Target, the beta-lactamase hydrolase-like protein phosphatase-like domain-containing protein from Azospirillum: MPTLSQIADGVYAAGQLHDEDLAELARQGVKVIVNNRPDGEEPGQPTAGHAAEVAAKHGMAYHYIPVGREGPTEQAVDQMAAVLKDAQGPLVAHCRSGARSTNIYQMARARLAGAR

Starting nanobody, numbered sequentially along the chain: QVQLVESGGGLVQPGGSLRLSCAASGSTISGKVIGWYRQAPGKQRELVAHILNPAFSNYADSVKGRFTISRDNAKNTVYLQMNSLKPEDTAVYYCNEILQFTISGSGLTPLGSGSWGQGTQVTVSS

Folding the sequences together gives this model.
Amino acid sequence: MPTLSQIADGVYAAGQLHDEDLAELARQGVKVIVNNRPDGEEPGQPTAGHAAEVAAKHGMAYHYIPVGREGPTEQAVDQMAAVLKDAQGPLVAHCRSGARSTNIYQMARARLAGAR
Amino acid sequence: QVQLVESGGGLVQPGGSLRLSCAASGSTISGKVIGWYRQAPGKQRELVAHILNPAFSNYADSVKGRFTISRDNAKNTVYLQMNSLKPEDTAVYYCNEILQFTISGSGLTPLGSGSWGQGTQVTVSS
Repeated sequence: MPTLSQIADGVYAAGQLHDEDLAELARQGVKVIVNNRPDGEEPGQPTAGHAAEVAAKHGMAYHYIPVGREGPTEQAVDQMAAVLKDAQGPLVAHCRSGARSTNIYQMARARLAGAR
Repeated sequence: QVQLVESGGGLVQPGGSLRLSCAASGSTISGKVIGWYRQAPGKQRELVAHILNPAFSNYADSVKGRFTISRDNAKNTVYLQMNSLKPEDTAVYYCNEILQFTISGSGLTPLGSGSWGQGTQVTVSS
């Protein structure tokens, strides 16, 4: 079971999520899932496509914004910023451990604040 | 650092009501997840309610339907309204920030929290 850490008001970072985790997050009132983990990092890793179907089944919005080990691209930061701007409730961003999700969140939040 | 002070406990008869307050100082509760816990004599501290921001709440099965957690950001305070109190609700009640947690089919389990206060005693007795 993954550990969730609050990184901002209504925003949490987590490690890898599986089907039962997504179901429980929906039950707890989470509205948005962001997957920052590229497909194929580990054997048995749920694909973004499968996780998107599970999230939809439970009424959560799902965004696949992969961040590789080289860090987030400008496009990924822009996509993350757009998601944060439009989010309609609690959001969980995940990767393998939550570290990449935390980093792209901080960069996206800075983009929204207009800092350069 | 945020400091949380519990108040509102007391002696009440079965079926009665109490409202507990969790007053914050040092920083705002806005944007923080706050949980109410209780510890009965000889038992481990357990989470009884929490608010997942924004404004979603959840409850332990033993209190669901009887307890209501709420927050007033203007007063920097979280409340626990306790109705239909039973002798088994007797405990010291604490509030704390929930910084880390795990999820399972049985709900949210807190892992990391802030510092514990003194709590407020609730006694339900005839």

All structures and binding changes here are computed rather than measured, with each outcome reflecting how a structure prediction model rates the variant's interface.

K32->F + N53->V, in CDR1 and CDR2, is predicted to diminish binding relative to the starting nanobody. Beforehand, binder K32 grazes target Q6, and binder N53 hydrogen-bonds to target D9. The variant cannot be placed reliably, so its contacts are unknown. Exchanging polar side chains for hydrophobic ones near an aspartate is a plausible cost, but either replacement could be responsible.

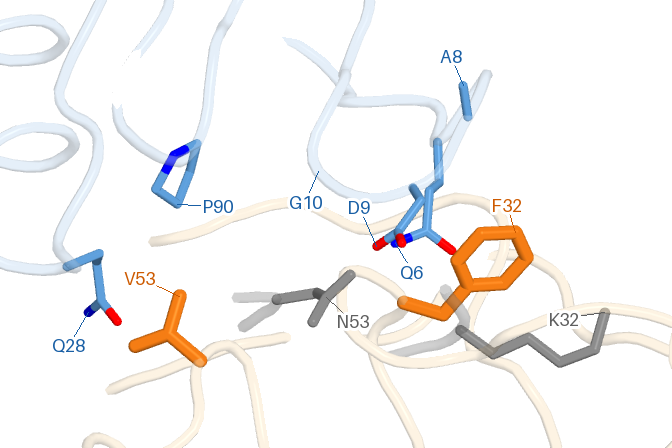
K32->F + N53->V, with old side chains in gray, new ones in orange and target residues, including Q6 and D9, in blue. These views use one predicted model apiece and draw its polar contacts as dashes; only those that persist from model to model count as bonds in the text.

In CDR3, T102->S is predicted to boost binding and becomes the running best. Removing the methyl group moves a faint contact from target P2 and T3 to M1 and P2. Elsewhere, binder V33 switches from target Y12 to Q6, the backbone of binder L52 gains a hydrogen bond to Y12, and binder L99 loses its backbone pairing with Q6. The smaller residue may let the loop settle differently, though no single contact explains the gain.

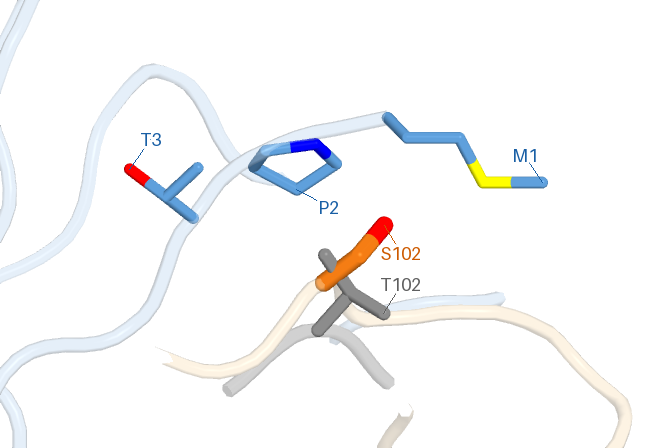
T102->S beside target M1, P2 and T3.

The variant S102->T + G107->S is predicted to diminish binding. The restored threonine hydrogen-bonds to the backbone of target M1, while binder position 107 loses its light touch on target E24. The nanobody shifts, gaining bonds around target D9 and G10 but losing the contacts between its L52 and target Y12. This fits the earlier preference for serine at 102, although G107->S may contribute. S102 stays.

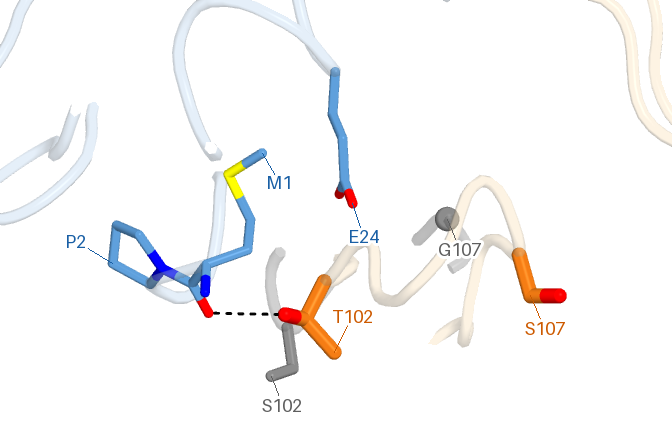
S102->T + G107->S with target M1, P2 and E24.

Shortening a CDR3 side chain with I103->V is predicted to leave binding about the same. Valine keeps the backbone hydrogen bond with target P2 and still rests against L4, D21, E24 and L25, giving up only the packing against P2. A slightly smaller branched hydrophobe apparently covers this patch adequately. The running best retains isoleucine.

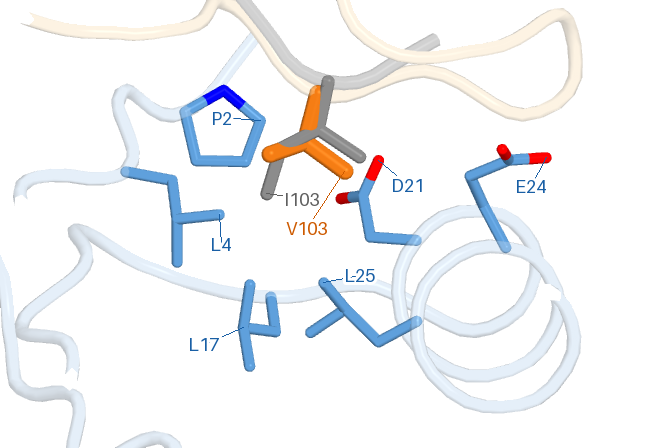
I103->V among target P2, L4, D21, E24 and L25.

With L99->N, also in CDR3, predicted binding is essentially unchanged. Leucine only brushes target S5, whereas asparagine pairs its backbone with that of target Q6. A salt bridge also appears between binder K32 and target D9, while binder V33 leaves Q6 and binder L52 loses its bond to target Y12. The gains and losses may cancel, and the replacement is not kept.

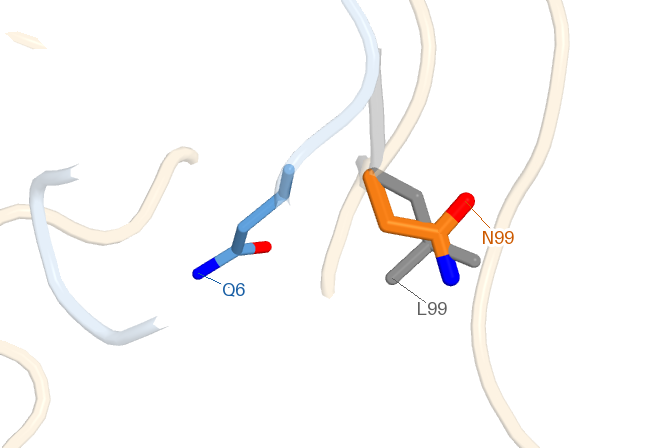
L99->N near target Q6, with the old binder overlaid on the new pose.

The CDR2 pair L52->F + N53->S is predicted to boost binding, and both replacements enter the running best. Leucine contacts target Y12, while phenylalanine spreads across target L4, Y12, Q28 and V30, though without the backbone bond to Y12. At binder position 53, asparagine lies against target P90, whereas serine hydrogen-bonds to the backbone of Q28 and sits against G29. A broad ring plausibly suits this largely hydrophobic surface, with a small polar neighbor fitting beside it, but this variant cannot divide the credit.

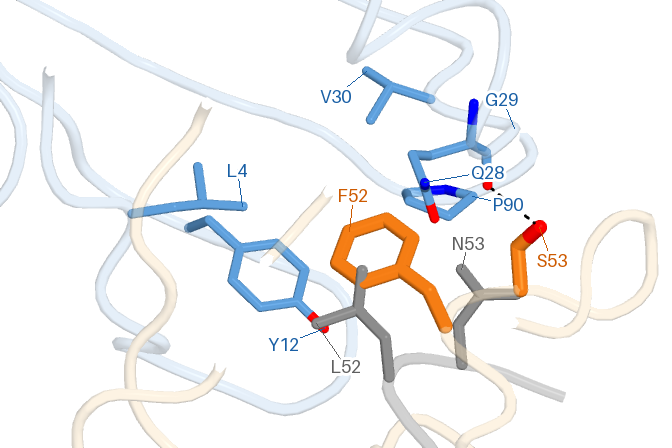
L52->F + N53->S with target L4, Y12, Q28, G29, V30 and P90.

On its own, the reversal S53->N is predicted to diminish binding. Asparagine still bonds to the backbone of target Q28 but no longer packs against G29. Binder F56 takes up contact with G29, and the backbone of binder G105 loses a hydrogen bond to target R27. This isolates a contribution from serine when F52 is present, probably because its compact side chain fits closer to the target loop. Serine is retained.

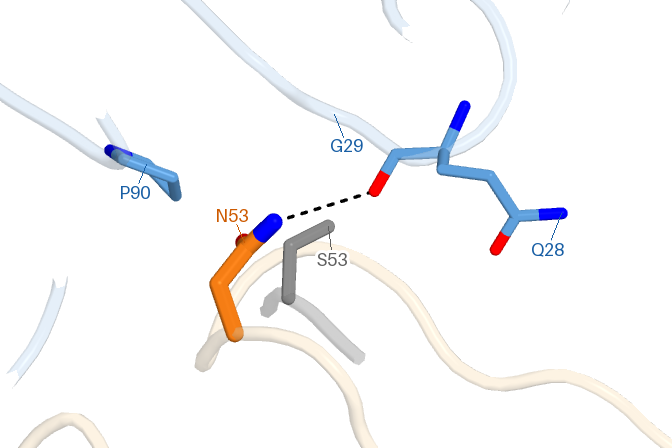
S53->N near target Q28, G29 and P90.

For G31->A + F56->S, in CDR1 and CDR2, binding is predicted to hold roughly steady. Binder G31 makes backbone hydrogen bonds to target Q6 and G10, which alanine exchanges for packing against D9. Binder F56 lies on target R27 and Q28, while serine touches Q28 and hydrogen-bonds to it. The ring at 56 therefore looks dispensable, unless the replacements offset each other. Neither is carried forward.

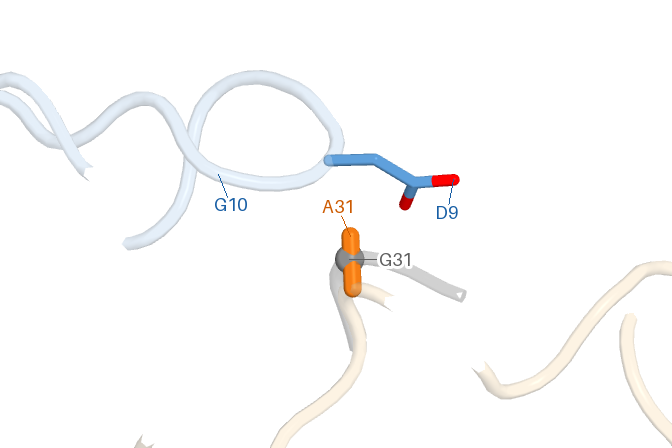
G31->A beside target D9 and G10.

S53->H + L111->P is predicted to diminish binding sharply and is discarded. In the running best, binder S53 fits against target Q28 and G29, and L111 in CDR3 just reaches target T3. No dependable binding arrangement emerges for the variant. Histidine could crowd the space that serine occupies, and proline could distort CDR3 by restricting its backbone, but these effects cannot be separated.

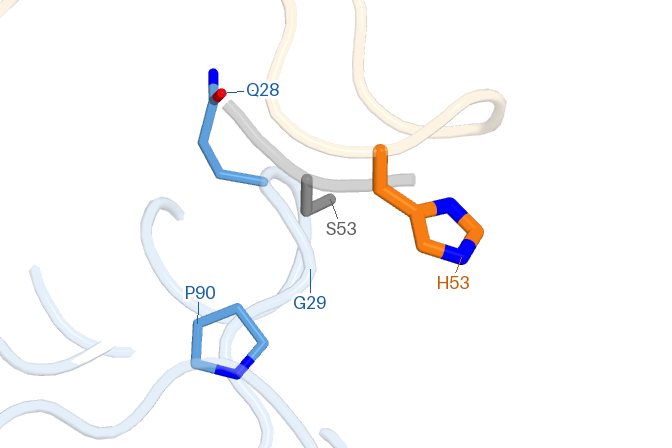
S53->H near target Q28, G29 and P90, with the variant overlaid on the earlier design's pose.

The single CDR3 replacement F101->N is predicted to diminish binding greatly. Binder F101 both pairs its backbone with target L4 and packs against that leucine, and with asparagine the nanobody's placement becomes uncertain. Asparagine could in principle make the same backbone bond, so the likely loss is the hydrophobic ring, which may hold this stretch of CDR3 against the target strand. F101 stays.

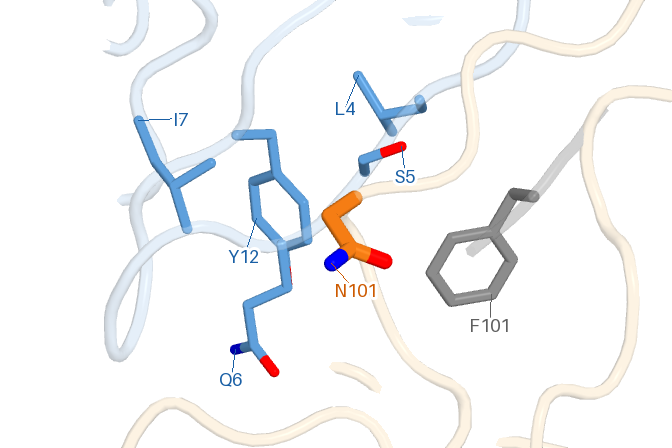
F101->N by target L4, S5, Q6 and Y12, with the variant superimposed on the earlier design's pose.

Changing CDR1 and CDR3 together with S30->Y + I98->H is predicted to diminish binding severely. Tyrosine loses the serine's marginal contact with target D9, and histidine skims target Q6 much as isoleucine does. The bond from binder G105 to target R27 also disappears. These modest changes do not explain so large a drop, and both replacements are set aside.

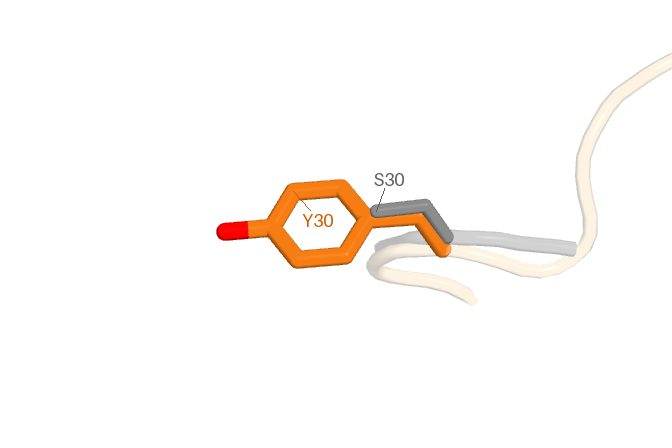
S30->Y, with the old binder overlaid on the new pose and no target residue near enough to draw.

F56->Q + S102->F is predicted to diminish binding by a wide margin. Binder position 56 moves from target R27 and Q28 to G29, and the new ring at 102 lies against target M1, which serine only grazes. Some packing is gained elsewhere, but binder F52 leaves target L4, binder S53 loses its bond to Q28, and binder I103 stops packing against P2. Accommodating the pair may pull both loops from their preferred seats. The running best is unchanged.

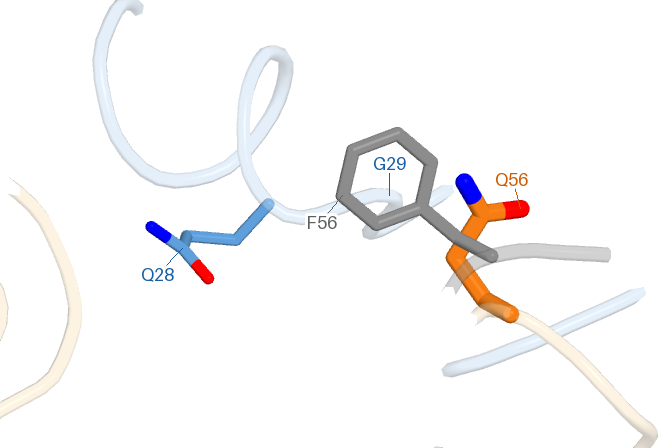
F56->Q near target Q28 and G29, with the old binder superimposed on the new pose.

Further along CDR3, L108->F is predicted to diminish binding. Either side chain packs against target Q28, so the differences lie elsewhere. Binder H50 gains a hydrogen bond to Q28 and binder F101 reaches target Y12, but binder S53 loses its bond to the Q28 backbone and binder F52 leaves target L4. The bulkier ring seems to disturb how CDR2 shares this surface, and leucine is kept.

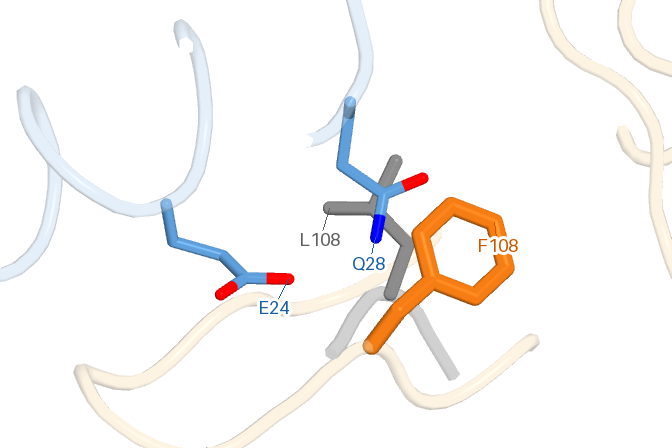
L108->F beside target E24 and Q28.

The combination F56->N + S102->Y is predicted to diminish binding and is not adopted. Asparagine keeps contact with target Q28 but not R27, tyrosine rests on target M1, and binder G105 loses its bond to R27. Both variants with a ring at 102 fare poorly, while the earlier one containing F56->S holds steady. That casts suspicion on bulk at 102, although neither aromatic replacement is tested alone.

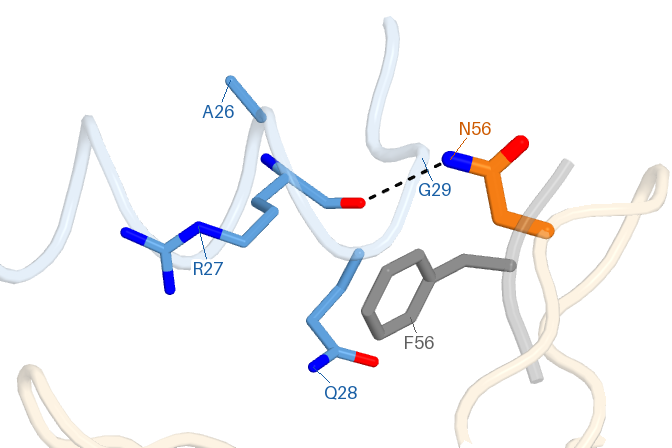
F56->N with target A26, R27, Q28 and G29.

G31->Q + I103->M, spanning CDR1 and CDR3, is predicted to diminish binding. Like alanine before it, glutamine touches target D9 and lacks the glycine's backbone bonds to Q6 and G10. Methionine retains only target L25 from the isoleucine's broad patch and loses the backbone pairing with P2. Since the variant with alanine at 31 is tolerated, the flexible, unbranched methionine is the likelier cause, though glutamine may add to it. Neither is kept.

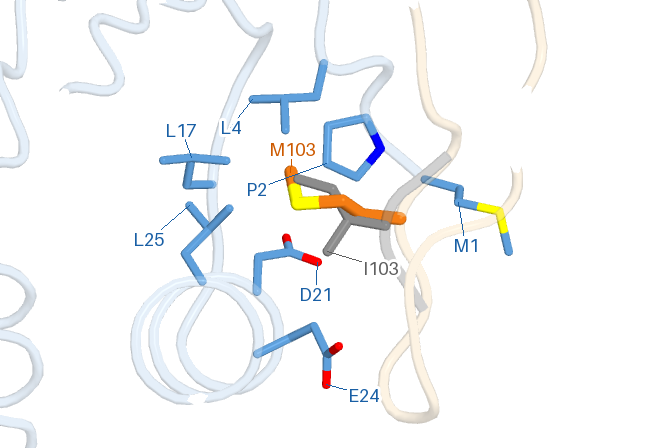
I103->M among target P2, L4, D21, E24 and L25.

A55->V + L99->R, in CDR2 and CDR3, is predicted to boost binding and becomes the running best. Alanine has no consistent target contact, while valine lightly touches target Q28 and G29. Arginine preserves the backbone pairing with target Q6 that leucine makes in this background and adds a side-chain hydrogen bond to the same residue. A long hydrogen-bond donor suits a glutamine partner, making this a reasonable explanation, but the valine's share is unknown.

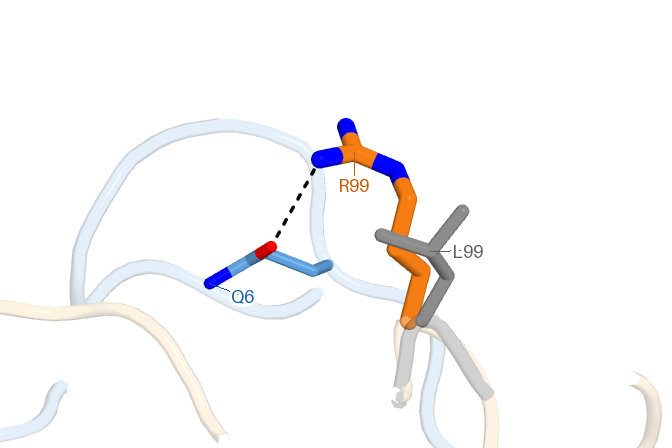
L99->R beside target Q6.

The best design overall carries L52->F + N53->S + A55->V + L99->R + T102->S, a set predicted to boost binding greatly over the start. Its sequence is: QVQLVESGGGLVQPGGSLRLSCAASGSTISGKVIGWYRQAPGKQRELVAHIFSPVFSNYADSVKGRFTISRDNAKNTVYLQMNSLKPEDTAVYYCNEIRQFSISGSGLTPLGSGSWGQGTQVTVSS

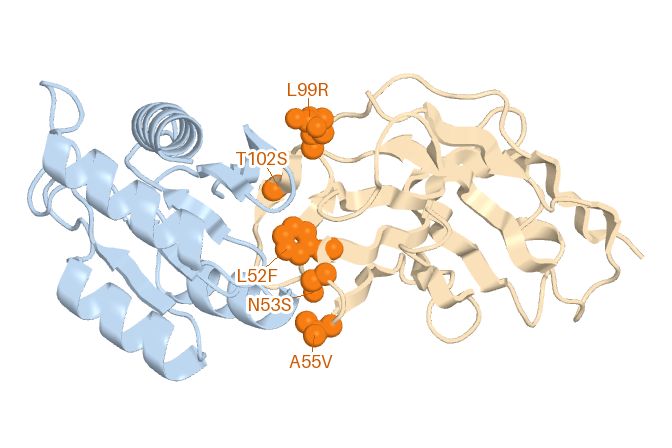
The final complex, with the target in pale blue, the binder in pale orange and side chains that differ from the start as orange spheres.

For this target, the predictions favor a CDR3 that runs along the N-terminal segment, with the backbones of binder R99, F101 and I103 pairing with target Q6, L4 and P2, and binder Q100 bonding to S5. They favor a hydrophobic ring at 101 and a branched hydrophobe, isoleucine or valine, at 103 to cover target L4 and the helix bearing D21, E24 and L25. Between them, a small serine at 102 does best. Arginine at 99 is favored together with valine at 55.

In CDR2, the preferred combination is phenylalanine at 52, across target L4, Y12, Q28 and V30, with compact serine at 53 bonding to the Q28 backbone. Binder F56, N58 and L108 also surround Q28, with 56 apparently open to change. In CDR1, G31 supplies backbone bonds and K32 forms a salt bridge with target D9.

The predictions argue directly against asparagine at binder positions 53 or 101 and phenylalanine at 108. With less certainty, because they come only in pairs, they also discourage rings at 30, 32, 98 or 102, valine or histidine at 53, methionine at 103 and proline at 111.